Q: The target is an ABM domain-containing protein from Acidothermus: MWEARIHRGQLDEFCVWVRDAAWPQYRAAPGFCGGELYRSDEQSRAVVVSRWTDADALADGNNWFDLGAERFCAGDAKAWEFTVVPVE

The starting minibinder is: PRLLTVEEARRLGYEVLDATRLDGSKVRLIYPRYEDEPPPEKRERVFQILDENGNVIGPFAYASPRRNQ

Predicted starting complex, target first:
Amino acid sequence: MWEARIHRGQLDEFCVWVRDAAWPQYRAAPGFCGGELYRSDEQSRAVVVSRWTDADALADGNNWFDLGAERFCAGDAKAWEFTVVPVE
Amino acid sequence: PRLLTVEEARRLGYEVLDATRLDGSKVRLIYPRYEDEPPPEKRERVFQILDENGNVIGPFAYASPRRNQ
């Protein structure tokens, strides 16, 4: 899970970059299970969630995203790794 | 899994973000956020996605602390 403030006026361009550049690269990575993009126009923030089969797949397949997204970020990006917990 | 209220999440230093998917559907995200090393007592961190009605719509997750990404 990745989150950052996006430069004022660049949120649409960031979302296009995710759709057109990031998603194709994720889909080509071994172990990628899917991704979600969320946006907040009010706070000029974006959240990108990627799901992976394991931590090694995530580390190998996600090492380019922070650098690729950097030009859009108005502040420090934050990234979190979560283990999915089954809900019964 | 333990769900957090908005008040509880803010008190624990979680971010509460009202956002939309690309299709315009509304969601609320609750996720950990802090500027420094995470406190030891926050081992039970969660990520929650809620719909417009407050229903949980994503898998619950617990995070290991990550330093400097």

Where do they meet?

A: Mostly on the target's strands, across a largely hydrophobic surface that includes Met1, Tyr38, Val47, Trp80 and Phe82, and along the backbone near Thr83. Every structure and outcome here comes from computer prediction, with nothing measured in a lab.

Q: Binder Tyr62 touches target Val85 and pairs backbones with Thr83, while binder Pro65 grazes target Trp80. Would skipping Y62L+P65M mean missing a better binder?

A: Yes, it is predicted to bind better and becomes the incumbent, the design that further mutations build on. Leu62 only brushes target Glu81 and Phe82, and Met65 has no steady partner, so the contacts don't explain the gain.

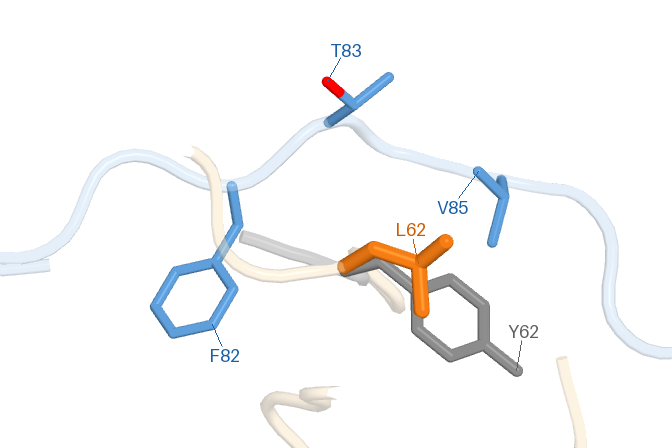
Y62L near target Phe82, Thr83 and Val85, with the old side chain gray, the new one orange and target residues blue. Each close-up shows one of several predicted models, with close polar atoms joined by dashes; the text counts only contacts that most of the models share.

Q: Tyr31 rests on target Met1, and Arg66 forms a salt bridge with target Glu81. What's the verdict on Y31V+R66W?

A: Unfavorable: weaker predicted binding. Val31 still reaches Met1 and Trp66 meets target Trp80, which may not repay the lost salt bridge.

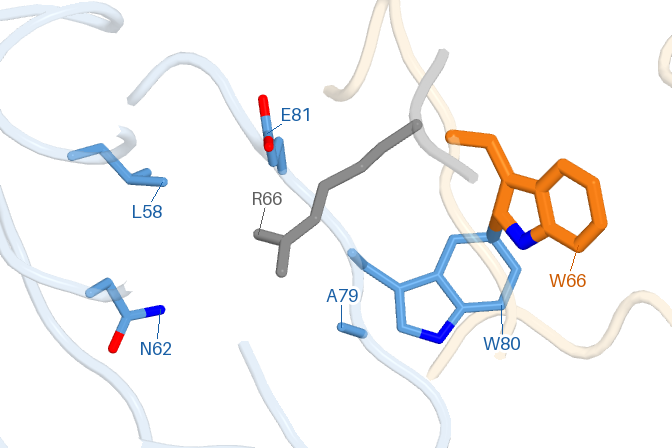
R66W near target Ala79, Trp80 and Glu81.

Q: Leu22 contacts target Cys15 and Leu37, and Phe60 now skims target Thr83 to Val85. Does L22E+F60Y improve binding?

A: No, modelled binding stays about the same, and the incumbent stands. Glu22 keeps Leu37 and hydrogen-bonds to target Trp23, while Tyr60 lies against target Phe82 to Val84. Gains and losses may cancel.

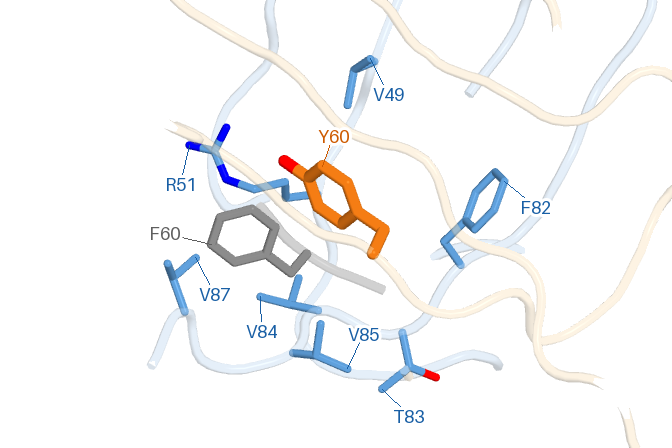
F60Y near target Phe82, Thr83 and Val84.

Q: Leu17 lightly touches target Ser40, Gln43, Arg45 and Val47, and Leu29 sits against target Tyr38 and Val47. Would L17V+L29F mature affinity?

A: No, predicted affinity erodes sharply. The binder can't be placed reliably, so there are no new contacts to read. A ring may crowd position 29, but either mutation could be responsible.

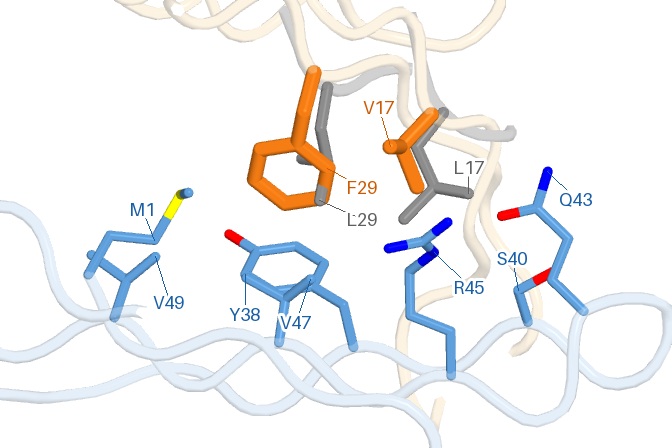
L17V+L29F near target Tyr38, Ser40, Arg45 and Val47.

Q: Ala61 grazes target Phe82, Thr83 and Val85, and Leu62 brushes target Glu81 and Phe82. Does A61E+L62G compromise binding?

A: Yes, it is expected to. Glu61 just reaches Val85, Gly62 has no lasting contact, and binder Leu3 leaves target Val87. Glycine's flexibility may loosen this strand.

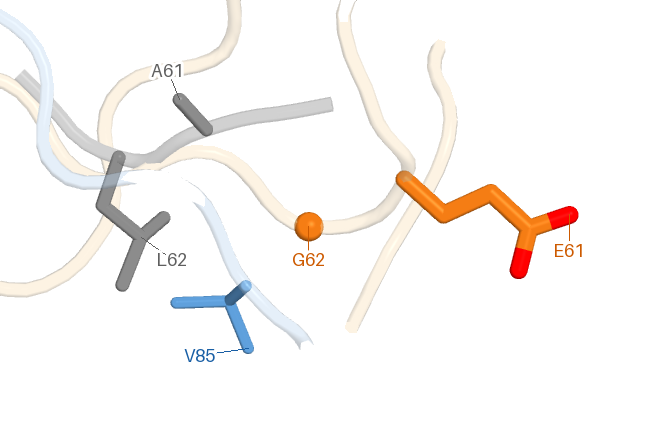
A61E+L62G near target Val85, with the old binder laid onto the new pose.

Q: Arg21 leans on target Tyr38, and Phe60 skims target Thr83 to Val85. What happens with R21K+F60L?

A: Computed binding decreases. Lys21 touches target Glu36 and Tyr38, while Leu60 meets target Val85 and Val87 and gains a backbone hydrogen bond to Val85. Binder Leu3 loses Val87, but the contacts offer no clear explanation.

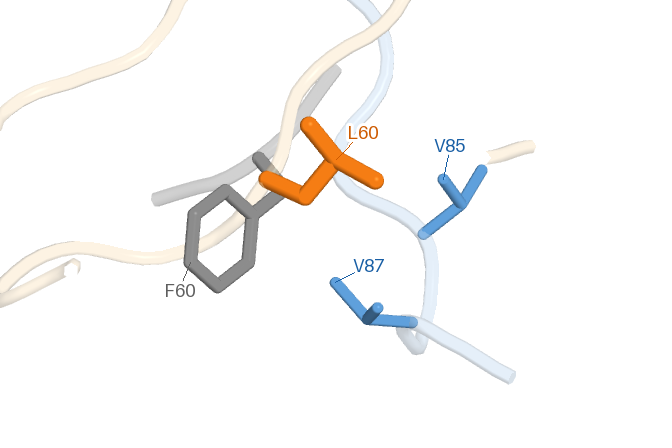
F60L near target Val85 and Val87.

Q: Leu22 contacts target Cys15 and Leu37, and Tyr31 contacts target Met1. Would dropping L22I+Y31H mean missing a better binder?

A: No, predicted binding declines. Ile22 keeps both partners, and His31 adds target Trp80 and a hydrogen bond to Glu3. However, binder Ser64 loses its backbone bond to target Glu81, possibly weakening the strand pairing.

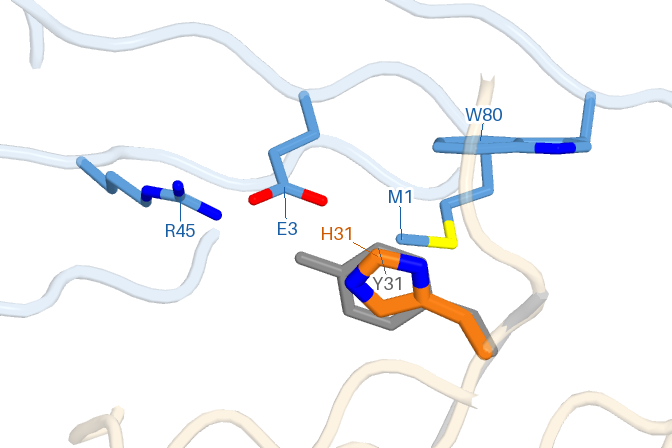
Y31H near target Met1, Glu3 and Trp80.

Q: Leu29 touches target Tyr38 and Val47, and Phe60 skims target Thr83 to Val85. What's the verdict on L29V+F60S?

A: Unfavorable: weaker modelled binding. Val29 loses Val47, perhaps being too short, and Ser60 makes only glancing contacts. Binder Ser64 and Arg66 also lose their bonds to target Glu81.

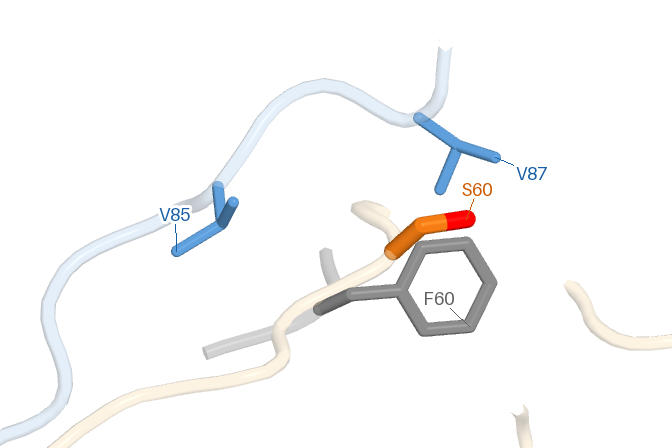
F60S near target Val85 and Val87.

Q: Phe47 nestles among target Met1, Val49 and Phe82, and binder Ala63 also touches Phe82. Does F47I+A63S bind better?

A: No, it is predicted to bind worse. Ile47 misses Val49, Ser63 trades Phe82 for a hydrogen bond to target Thr83, and binder Ser64 loses its bond to target Glu81. Reduced hydrophobic contact is a plausible cause.

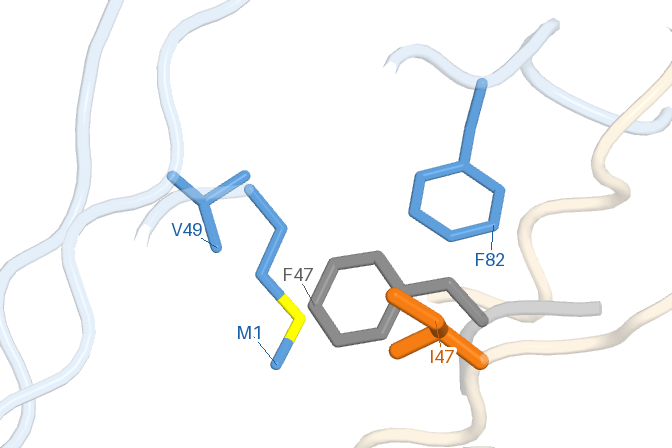
F47I near target Met1, Val49 and Phe82.

Q: Tyr34 lies against target Lys78 and Trp80, and Gln69 grazes target Asp76. Is Y34V+Q69K affinity-maturing?

A: No, it erodes computed affinity. Val34 keeps both partners, though it probably covers them less fully than a ring, and Lys69 finds no steady contact.

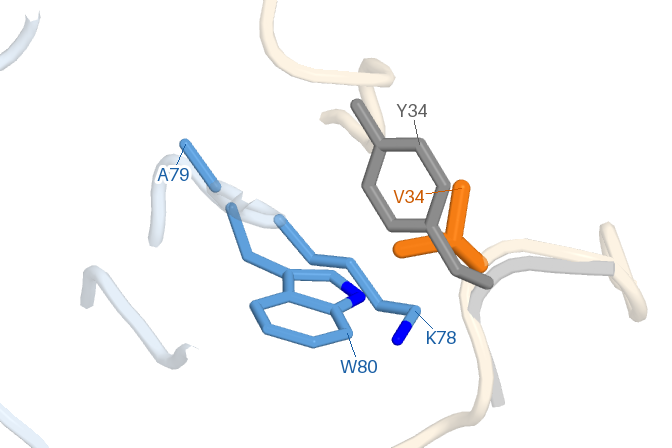
Y34V near target Lys78, Ala79 and Trp80.

Q: Leu29 meets target Tyr38 and Val47, and Tyr31 meets target Met1. Does L29Q+Y31F compromise binding relative to the incumbent?

A: Yes, in the prediction it does. Gln29 retains both neighbors, and Phe31 adds target Glu3 and Trp80. Placing a polar amide against a hydrophobic patch may be the cost.

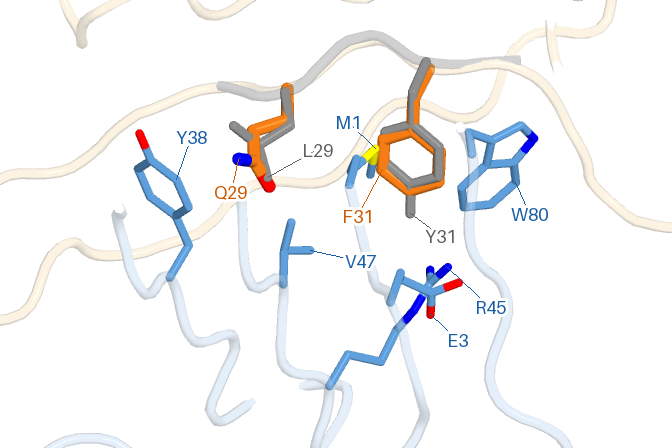
L29Q+Y31F near target Met1, Glu3, Tyr38, Val47 and Trp80.

Q: Phe60 skims target Thr83 to Val85, and Gln69 grazes target Asp76. What happens with F60M+Q69V?

A: Predicted binding stays put, and so does the incumbent. Met60 has no stable partner, while Val69 touches target Ala77. Both original side chains probably contribute little in this design.

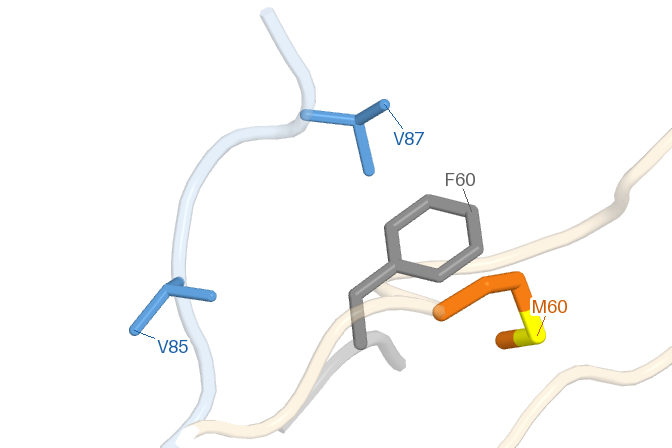
F60M near target Val85 and Val87.

Q: Tyr34 covers target Lys78 and Trp80, and Ile49 just reaches target Tyr38. Would leaving out Y34E+I49T mean missing a better binder?

A: No, expected binding declines. Glu34 forms a salt bridge with Lys78 but loses Trp80, and Thr49 still only brushes Tyr38. The charge pair may be a poor substitute for aromatic contact.

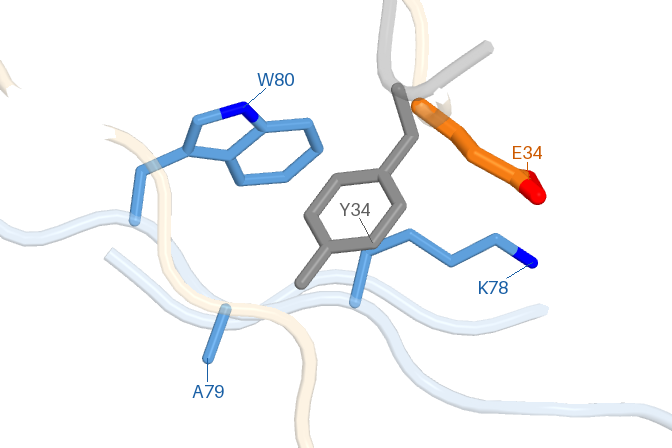
Y34E near target Lys78, Ala79 and Trp80.

Q: Leu3 touches target Val87, and Arg21 leans on target Tyr38. What's the verdict on L3Q+R21Y?

A: Unfavorable: weaker computed binding. Tyr21 contacts target Glu36 and Tyr38, but Gln3 lets go of Val87 and binder Leu22 loses target Cys15. Those hydrophobic losses may be responsible.

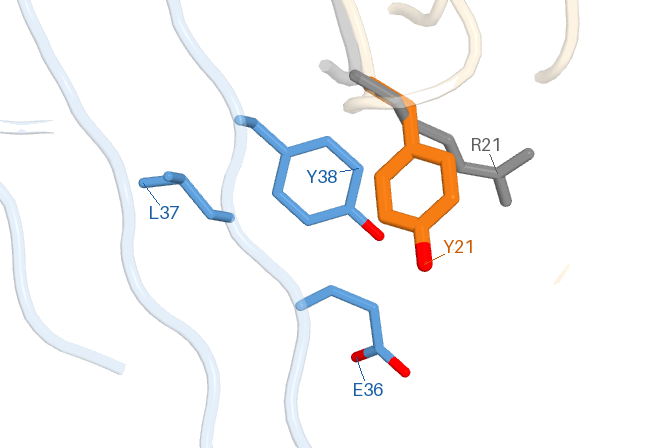
R21Y near target Glu36, Leu37 and Tyr38.

Q: Pro59 grazes target Val84, and Ala63 rests on target Phe82. Does P59L+A63V bind better?

A: Yes, predicted binding rises greatly, making this variant the incumbent. Leu59 contacts target Val85 and Val87 and makes a backbone hydrogen bond with Val85. Val63 contacts target Glu81 and Phe82 and pairs backbones with Glu81. Binder Tyr31 and Pro32 gain hydrogen bonds to target Glu3 and Trp80, respectively, although binder Leu3 loses its contact and Arg66 its Glu81 salt bridge.

Leucine supplies the backbone NH that proline lacks, and valine favors strands, so together they probably improve pairing with the target's strand. Neither can be credited alone.

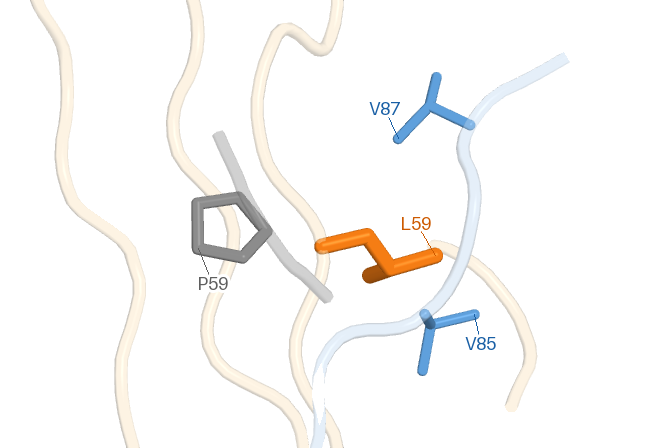
P59L near target Val85 and Val87, with the old binder laid onto the new pose.

Q: Ile49 now sits against target Tyr38, and Arg67 forms a salt bridge with target Asp76. Would I49Y+R67F mature affinity?

A: No, modelled affinity erodes severely. Tyr49 keeps Tyr38, Phe67 shifts to target Lys78, and binder Asn68 no longer rests on target Asp66. The lost salt bridge is a likely cause, though added bulk at 49 could contribute.

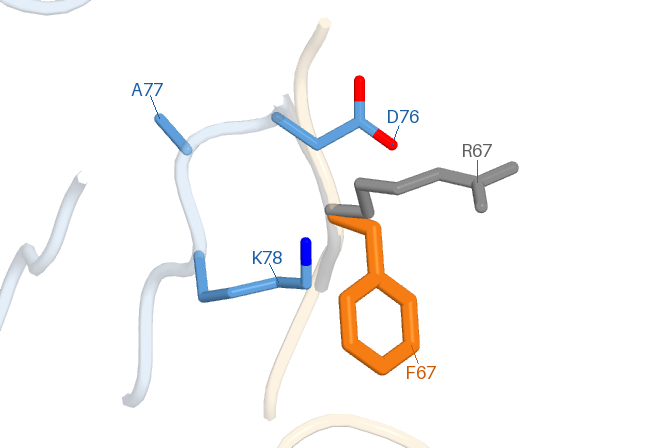
R67F near target Asp76, Ala77 and Lys78.

Q: Which design is best overall?

A: The one carrying P59L+Y62L+A63V+P65M, predicted to bind far better than the start: PRLLTVEEARRLGYEVLDATRLDGSKVRLIYPRYEDEPPPEKRERVFQILDENGNVIGLFALVSMRRNQ

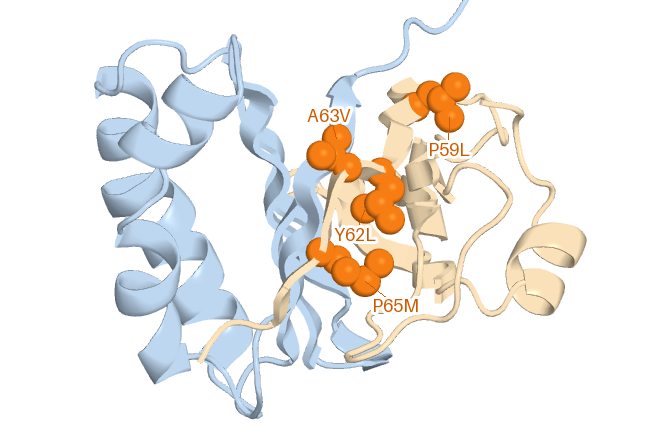
The final complex, with the target pale blue, the binder pale orange and side chains that differ from the start as orange spheres.

Q: What does this target want from a binder?

A: The predictions favor a binder strand that pairs along target Ala79 to Val85, with hydrophobic side chains such as the binder's Leu59, Leu62, Val63 and Met65 covering target Trp80, Phe82, Val85 and Val87. They also favor keeping binder Leu29 against target Tyr38 and Val47, the rings of binder Tyr31, Tyr34 and Phe47 around target Met1, Trp80 and Phe82, and a positive charge at binder position 67 facing target Asp76.

Variants fare worse when they shrink those rings, change the size or polarity of position 29, or put glycine or serine into the pairing strand, and a new hydrogen bond or salt bridge is no guarantee of improvement. Because the mutations come in pairs, each single-position preference remains an inference.